Target, 4-carboxymuconolactone decarboxylase from Pseudomonadota: MDKQQYEIGLKMRKEVLGAEYVERSLASADDFNRDFQQMVTEYCWGGTWGRGVLAKQQRSILNLGMLAALNRMHEFELHFRGAIRNGLTLDELKEVLLQIAVYCGIPAGVEAFRTARKVVDEMKAQGGKP

Starting antibody Fv, VH and VL: VH: DVQLQESGPSLVKPSQTLSLTCSVTGDTISIDRWSWIRKFPGNRLEYMGYVAGGSVTSYNPSLKSRISITRDTSKNQYYLDLNSVTTEDTATYYCANLLKGYWGQGTLVTVSA VL: DIVLTQSPATLSVTPGNSVSLSCRASQSVLYRLHWYQQKSHESPRLLIKAADELESGIPSRFSGSGSGTDFTLSINSVETEDFGMYFCQQSLYSPLTFGGGTKLEIK

In silico complex, binder last:
């Protein structure tokens, strides 16, 4: 483990996805997946999000496009929540969904809009308490 | 600790360009969106816009034809230019990172002949 | 633009009493509503983010509630250092907008 890169990654992961969510994910790790969770934090989050040429919000937009194109919709939902947390406006996110529909095809766009609506509706229902 | 500090002239003549600098210490301007906000007499706050990675910008439509926000990552600074000012642009100007809650001390800019 | 309407415009309170400040949005902003304090000659200070998340270093007598269009900032047992201006701010729609403010003053 590169401890410095891990700590950078942990900070970025919490800032984008939310500290409570990340803490629960790490607390649920066991012998089977602990090394993978370390790799995700260190390599993924530590290795790119802190580099600076793209802001965190730009990286969220890019991830949403890639995840929709790959049909990784569980991860898309996670990163859509993260994009809202990370400061993207709903206006900006609607544009991302439209771009996905054009470049990935209408069925992928329908799924992306459906997932986005699910997230927004869940956030309305939660009442704001973390 | 993260500190933001505005600098620039406190008096600008009508029709000229208002130019301000935000110097950031304790954090890099490379990773996030960095904004300008102004407070008019009477306590009304207005979001002006941001600059982000790749010099990507977003501006309040009310200012779009007059505003420019740029950055210099080597100095860890970002800048506001507001063209063709009038007395209605008299305000205290703040640099800020709204997501993280960082604000500068603010600088009063008066526009008068 | 999303209009944030704060009420009351001025609130007079004796230290030790509790108060609630209101912010109403012209359309739903989900939980993307934030509260700032600004004392005379100071910059805004973030108190509550995301409707109800207390910022590090902010006293626990401050709390936030609400979602969608109706939000409340509560101050339990007001202290003398709490007097000043309070603003709400939404971050769900561009351009970002602020409320007109509530002045909290000593009675």
């Amino acid at each position: 483990m590169d401890k410095q890169q891990y700590e950078i990654g942990l900070k970025m992961r919490k800032e984008v996805l939310g500290a409570e969510y990340v803490e629960r994910s790490l607390a649920s790790a066991d012998d089977f997946n602990r090394d993978f969770q370390q790799m995700v934090t260190e390599y993924c989050w530590g290795g790119t999000w802190g580099r600076g040429v793209l802001a965190k919000q730009q990286r969220s937009i890019l991830n949403l496009g890639m995840l929709a194109a790959l049909n990784r919709m569980h991860e898309f939902e996670l990163h859509f929540r993260g994009a809202i947390r990370n400061g993207l406006t709903l206006d900006e996110l609607k544009e991302v969904l439209l771009q996905i529909a054009v470049y990935c095809g209408i069925p992928a766009g329908v799924e992306a809009f459906r997932t986005a609506r699910k997230v927004v509706d869940e956030m309305k229902a939660q009442g704001g308490k973390p | 600790d993260v500190q933001l500090q505005e600098s620039g002239p406190s008096l600008v003549k009508p029709s000229q360009t208002l130019s301000l600098t935000c110097s950031v210490t304790g954090d890099t301007i490379s990773i996030d969106r960095w904004s300008w906000i102004r407070k008019f007499p009477g306590n009304r706050l207005e979001y002006m816009g941001y600059v982000a990675g790749g010099s990507v910008t977003s501006y309040n439509p009310s200012l779009k034809s007059r505003i420019s926000i740029t950055r210099d990552t080597s100095k860890n600074q970002y800048y506001l230019d507001l063209n063709s000012v009038t007395t209605e642009d008299t305000a205290t100007y703040y640099c800020a990172n709204l997501l993280k809650g960082y604000w500068g001390q603010g600088t009063l800019v008066t526009v008068s002949a | 633009d999303i209009v944030l309407t704060q009420s009351p415009a001025t609130l007079s309170v004796t230290p030790g009493n509790s108060v609630s400040l209101s912010c109403r949005a012209s359309q739903s902003v989900l939980y993307r509503l934030h509260w700032y304090q600004q004392k005379s000659h100071e910059s805004p200070r973030l108190l509550i983010k995301a409707a109800d998340e207390l910022e590090s270093g902010i006293p626990s007598r401050f709390s936030g509630s609400g979602s969608g269009t109706d939000f409340t900032l509560s101050i339990n047992s007001v202290e003398t250092e709490d007097f000043g201006m309070y603003f709400c701010q939404q971050s769900l729609y561009s351009p970002l907008t602020f409320g007109g403010g509530t002045k909290l003053e000593i009675k």

The site joins three stretches of the target: a loop and helix at residues 53 to 58, a helix and turn running from Arg81 to Glu92, and the chain's end from Val120 to Pro130. It mixes nonpolar side chains (Ile84, Leu90, Val120, Met123) with charged ones: Arg85, Lys124 and Lys129 are positive, Asp91 and Glu92 negative. In the starting model VH lies mostly over the first stretch and reaches Glu92, while VL covers the other two. Binder residues are numbered sequentially along each chain. Every structure here, and every effect on binding, comes from a prediction model's scoring of the interface, not from an experiment.

## VH 52 and VL 32

The first candidate carries VH Ala52Lys / VL Arg32Ile. Ala52, in CDR-H2, only grazes the target's Ala55. Arg32, in CDR-L1, hydrogen-bonds through its side chain to the backbone of Ile84, Gly87 and Leu88, and lies against Ile84 and Gly87.

Computed binding goes up, and the pair enters the parent sequence. Ile32 rests on Ile84, while Lys52 finds no lasting partner. The pose also shifts: VH Asp32 loses its salt bridge with Lys56, and VL Leu30 gains Ile84. A plausible reason is that a nonpolar side chain suits Ile84 better than a charged one, though the shift blurs the comparison.

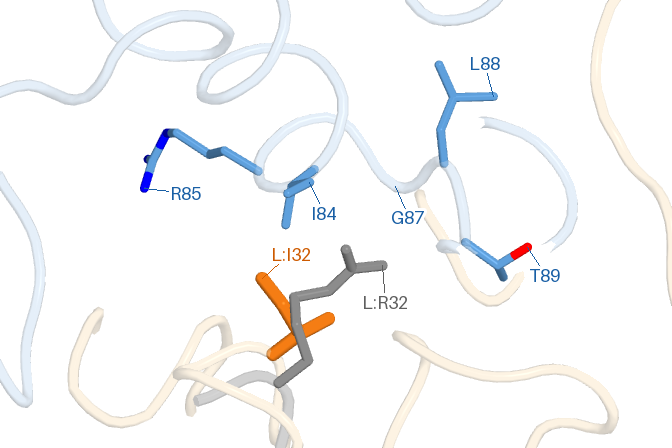
VL Arg32Ile beside target residues Ile84, Arg85, Gly87, Leu88 and Thr89, with the old side chain in gray, the new one in orange and the target in blue. The close-ups each come from a single predicted structure, whose polar contacts are dashed; the text follows the consensus of the predictions, so the two can differ.

## VH 32 and VL 52

Next comes VH Asp32Phe / VL Asp52Glu. VH Asp32, in CDR-H1, now has only slight contact with Ala55. VL Asp52, in CDR-L2, forms a salt bridge with the target's Lys129.

This candidate scores level with the parent sequence, which stays as it is. Phe32 covers Gln57, Gln58 and Leu88, and Glu52 keeps the salt bridge. Elsewhere, VH Ile31 leaves Ala55, and VL Ala50 and Glu53 both let go of Lys129. The new aromatic contact is probably offset by those losses.

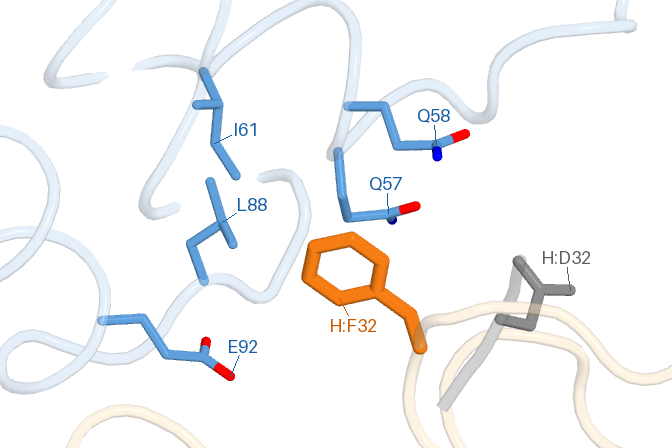
VH Asp32Phe near target residues Gln57, Gln58, Ile61, Leu88 and Glu92, with the old binder laid onto the new pose.

## VL 53 and VL 92

VL Glu53Lys / Leu92Met changes two light-chain loops. Glu53, in CDR-L2, forms salt bridges with Arg85 and Lys129. Leu92, in CDR-L3, sits against Leu90 and shares a backbone-to-backbone hydrogen bond with it.

The candidate scores far below the parent sequence and is dropped. The model finds no reliable placement for it, so there are no new contacts to read. Lys53 would bring positive charge to two positive target residues, a likely source of repulsion, but the share due to Met92 is unknown.

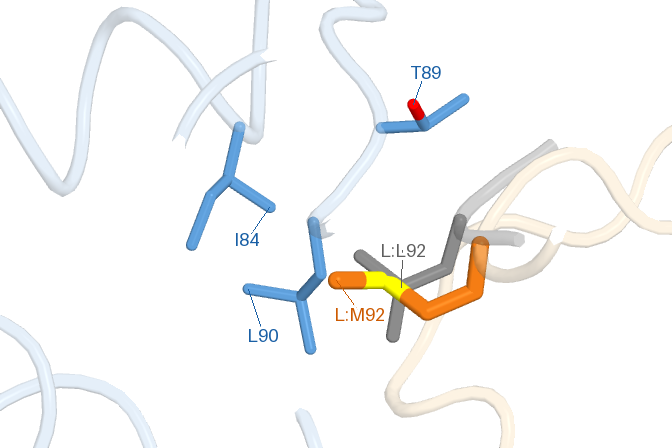
VL Leu92Met near target residues Ile84, Thr89 and Leu90.

## VH 53 and VL 30

In VH Gly53Ser / VL Leu30Phe, Gly53 of CDR-H2 has no steady contact with the target. Leu30 of CDR-L1 lies on Ile84, Met123 and Lys124.

Computed binding rises, and both substitutions are carried forward. Phe30 keeps all three of its predecessor's contacts and adds Val120, while Ser53 just reaches Gln58. VL Ser67 loses a hydrogen bond to the backbone of Gly127. The larger aromatic ring probably covers more of the nonpolar surface, though the pair was not separated.

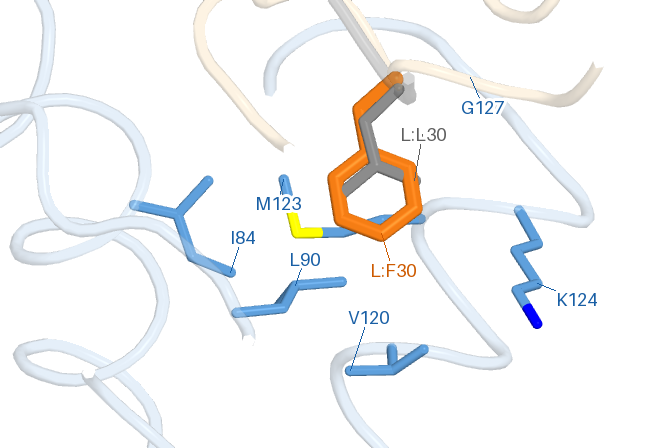
VL Leu30Phe among target residues Ile84, Leu90, Val120, Met123, Lys124 and Gly127.

## VH 33, VH 101 and VL 91

This candidate combines VH Arg33Lys / Gly101Ala / VL Ser91Gln. Arg33, in CDR-H1, makes a salt bridge with Glu92 and a side-chain hydrogen bond to the backbone of Gly87. Gly101, in CDR-H3, has no steady contact, and Ser91, in CDR-L3, only brushes Thr89.

It scores above the parent sequence and replaces it. Lys33 preserves the salt bridge but not the bond to Gly87, Ala101 still touches nothing, and Gln91 now grazes Gly87 as well as Thr89. These contacts do not account for the gain, nor show which substitution brings it.

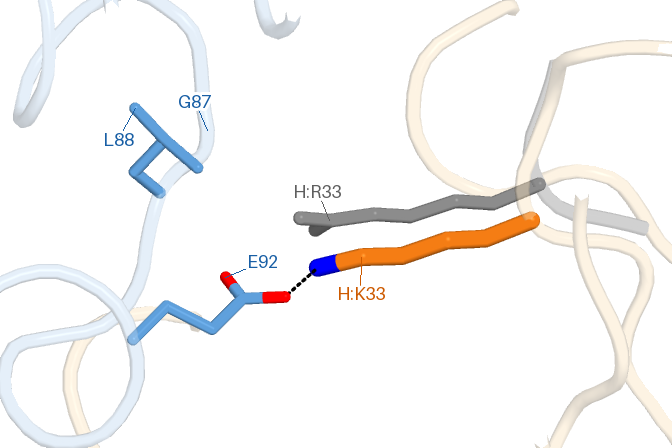
VH Arg33Lys facing target residues Gly87, Leu88 and Glu92.

## VH 28 and VH 55

VH Thr28Ser / Ser55Gly alters CDR-H1 and CDR-H2 at two positions with no steady target contact.

Computed binding is essentially unchanged, and the parent sequence stands. Neither Ser28 nor Gly55 gains a contact, which fits small changes at residues that do not meet the target.

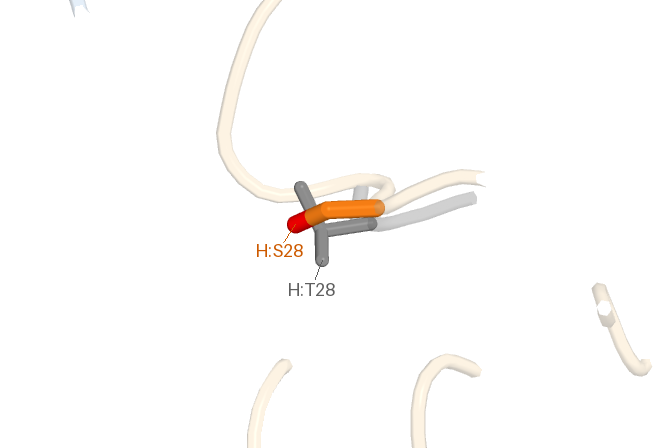
VH Thr28Ser, with no target residue close enough to be drawn.

## VL 31 and VL 53

VL Tyr31Ala / Glu53Lys pairs a CDR-L1 residue with a CDR-L2 one. Tyr31 rests on Met123, Gly128 and Lys129; Glu53 holds its salt bridges with Arg85 and Lys129.

Computed binding drops sharply, and the parent sequence is kept. Again no trustworthy pose emerges. Ala31 is too small to replace the contacts of the tyrosine ring, and Lys53 reverses a favorable charge; either could be responsible.

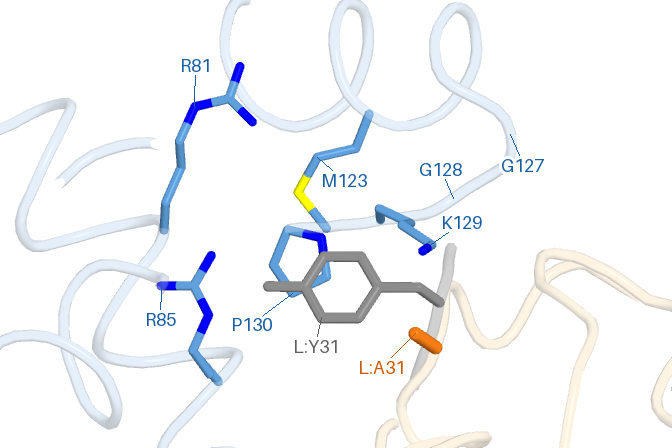
VL Tyr31Ala near target residues Arg81, Arg85, Met123, Gly127, Gly128, Lys129 and Pro130.

## VH 52, VL 50 and VL 91

Here the substitutions are VH Lys52Arg / VL Ala50Trp / Gln91Ser. Lys52 still has no steady contact. Ala50, in CDR-L2, hydrogen-bonds to Lys129 through its own backbone, and Gln91 lightly touches Gly87 and Thr89.

The candidate scores below the parent sequence, which remains in place. Arg52 gains a hydrogen bond to Gln57, and Trp50 lies on Arg85 while keeping the backbone bond. Ser91 touches only Thr89, VH Leu99 leaves Gln57, and VL Phe30 leaves Ile84. The lost contacts at Leu99 and Phe30 may outweigh the new ones.

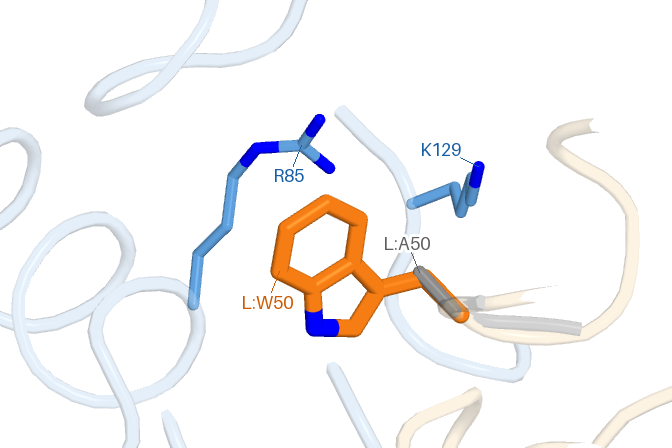
VL Ala50Trp beside target residues Arg85 and Lys129.

## VH 33 and VL 92

VH Lys33Tyr / VL Leu92Tyr replaces the partner of Glu92 and the residue seated on Leu90.

Computed binding falls a long way, so neither substitution is kept. With no dependable pose, the contacts cannot explain why. Tyrosine at VH 33 has no positive charge to offer Glu92, which may be part of it.

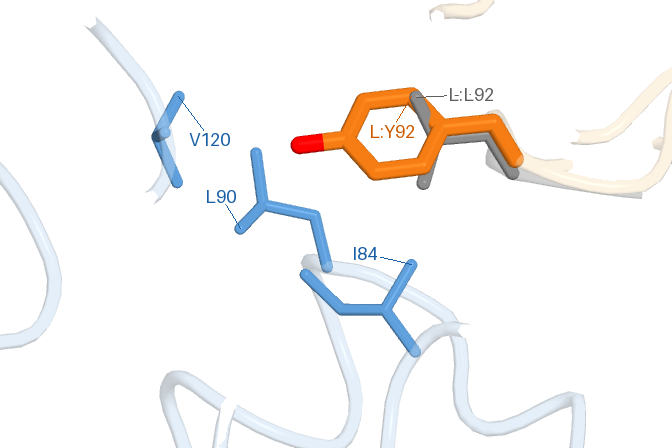
VL Leu92Tyr near target residues Ile84, Leu90 and Val120.

## VH 28 and VH 52

VH Thr28Ser / Lys52Ala alters two residues without steady target contacts, and returns position 52 to its starting alanine.

Computed binding goes up, and the pair joins the parent sequence. Ser28 and Ala52 touch nothing themselves, but VH Ile31 now lies on Val53. Losing an unpaired lysine may help, although the contacts do not prove it.

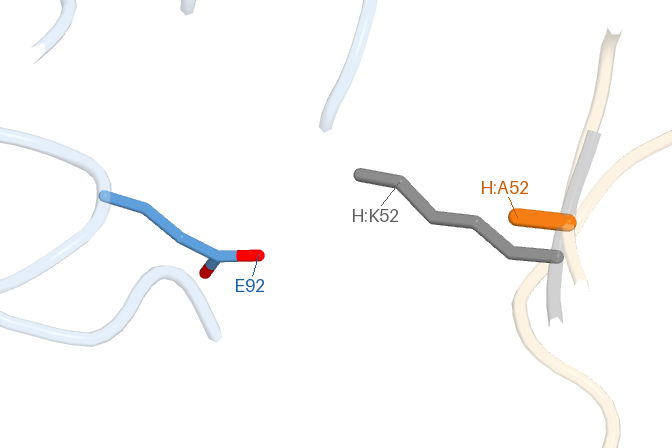
VH Lys52Ala, with target residue Glu92 drawn.

## VH 53, VL 31 and VL 94

The next candidate is VH Ser53Pro / VL Tyr31Trp / Ser94Lys. Ser53 grazes Gln58, and Tyr31 covers Met123, Gly128 and Lys129. Ser94, in CDR-L3, lies on Asp91 and bonds to it through its backbone.

It scores far below the parent sequence, which is retained. Lys94 does gain a salt bridge with Glu92 and keeps its bond to Asp91. However, Trp31 loses Gly128, VH Ile31 leaves Val53 and VL Phe30 leaves Ile84. The added charge pair probably does not repay the lost nonpolar contact.

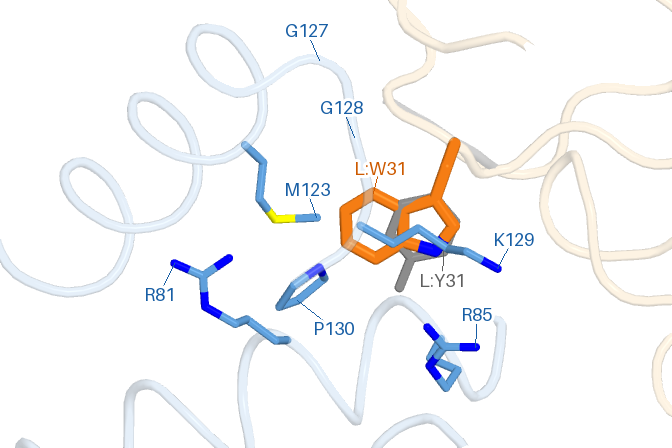
VL Tyr31Trp near target residues Arg81, Arg85, Met123, Gly127, Gly128, Lys129 and Pro130.

## VL 31 and VL 92

VL Tyr31Gln / Leu92Tyr revisits two light-chain contacts: Tyr31 on Met123, Gly128 and Lys129, and Leu92 on Leu90.

Computed binding is much lower, and the parent sequence carries on. Gln31 gains hydrogen bonds with Gly128 and Lys129 but gives up Met123. Tyr92 keeps both of Leu92's interactions. Phe30, however, slips off Ile84 and Leu90, and Ala50 loses Lys129. Polar gains seem a poor trade for nonpolar contact here.

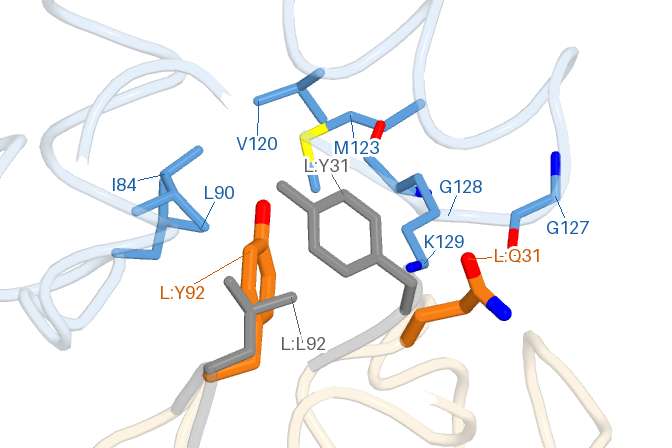
VL Tyr31Gln / Leu92Tyr among target residues Ile84, Leu90, Val120, Met123, Gly127, Gly128 and Lys129.

## VH 99 and VL 30

In VH Leu99Val / VL Phe30Tyr, Leu99 of CDR-H3 sits on Gln57. Phe30 spans Ile84, Leu90, Val120, Met123 and Lys124.

The candidate scores far below the parent sequence and is set aside. Val99 only skims Gln57 and Asn86, and Tyr30 retains Met123 alone. A smaller side chain in one place and a polar hydroxyl in a nonpolar patch in the other may both contribute.

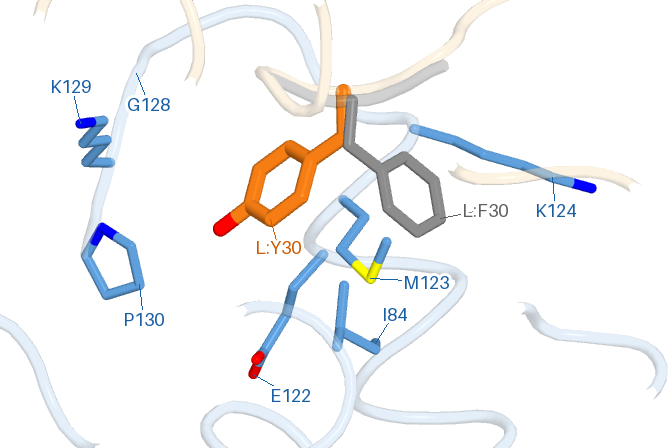
VL Phe30Tyr near target residues Ile84, Glu122, Met123, Lys124, Gly128, Lys129 and Pro130.

## VH 33 and VL 94

VH Lys33Tyr / VL Ser94His changes the salt-bridge partner of Glu92 and the serine resting on Asp91.

Computed binding falls steeply, leaving the parent sequence unchanged. Tyr33 lies on Ala55 and Gln57, but the salt bridge is gone. His94 keeps the backbone bond to Asp91 without the packing. The missing charge pair is a likely cause, though His94 may share it.

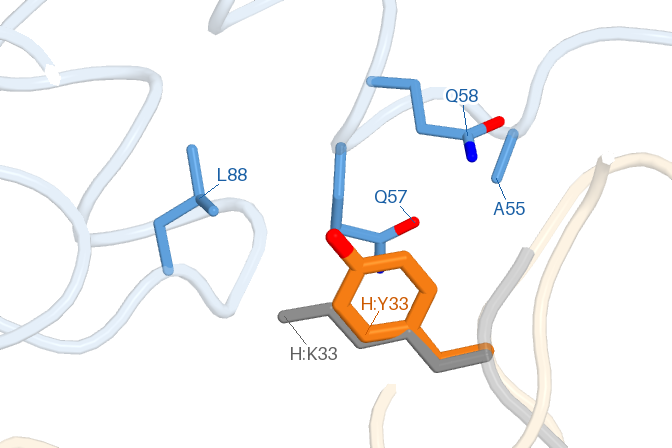
VH Lys33Tyr near target residues Ala55, Gln57, Gln58 and Leu88, with the old binder laid onto the new pose.

## The final design

The best candidate is the one formed by VH Thr28Ser / Lys52Ala. Relative to the start it carries VH Thr28Ser / Arg33Lys / Gly53Ser / Gly101Ala and VL Leu30Phe / Arg32Ile / Ser91Gln, and its computed binding is far higher.

Final antibody Fv, VH and VL: VH: DVQLQESGPSLVKPSQTLSLTCSVTGDSISIDKWSWIRKFPGNRLEYMGYVASGSVTSYNPSLKSRISITRDTSKNQYYLDLNSVTTEDTATYYCANLLKAYWGQGTLVTVSA VL: DIVLTQSPATLSVTPGNSVSLSCRASQSVFYILHWYQQKSHESPRLLIKAADELESGIPSRFSGSGSGTDFTLSINSVETEDFGMYFCQQQLYSPLTFGGGTKLEIK

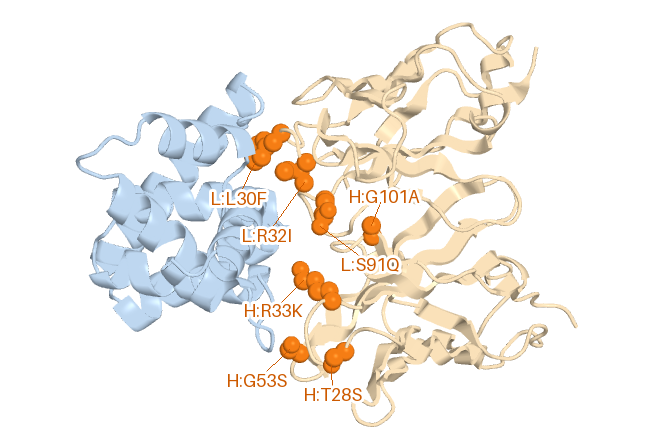
The whole final complex, with the target in pale blue, the binder in pale orange and the side chains that differ from the start as orange spheres.

## What this target wants from a binder

The predictions favor a nonpolar VL core. Phenylalanine at VL 30 suits the patch formed by Ile84, Leu90, Val120 and Met123, isoleucine at VL 32 adds to it, and leucine at VL 92 sits on Leu90. Tyrosine at VL 31 appears worth keeping, since alanine, tryptophan and glutamine all appear in much weaker candidates.

Around that core, charge should complement the target: an acid at VL 52 for Lys129, glutamate at VL 53 for Arg85 and Lys129, and lysine or arginine at VH 33 for Glu92. On VH, isoleucine at 31 and leucine at 99 supply smaller nonpolar contacts, and a small residue at 52 is enough.

The predictions advise against lysine at VL 53, tyrosine at VH 33, and new polar or charged contacts bought at the expense of Phe30's packing. Serine at VL 94 also looks safer than lysine or histidine. Every candidate changed at least two residues, so these are leanings about single positions, not isolated effects.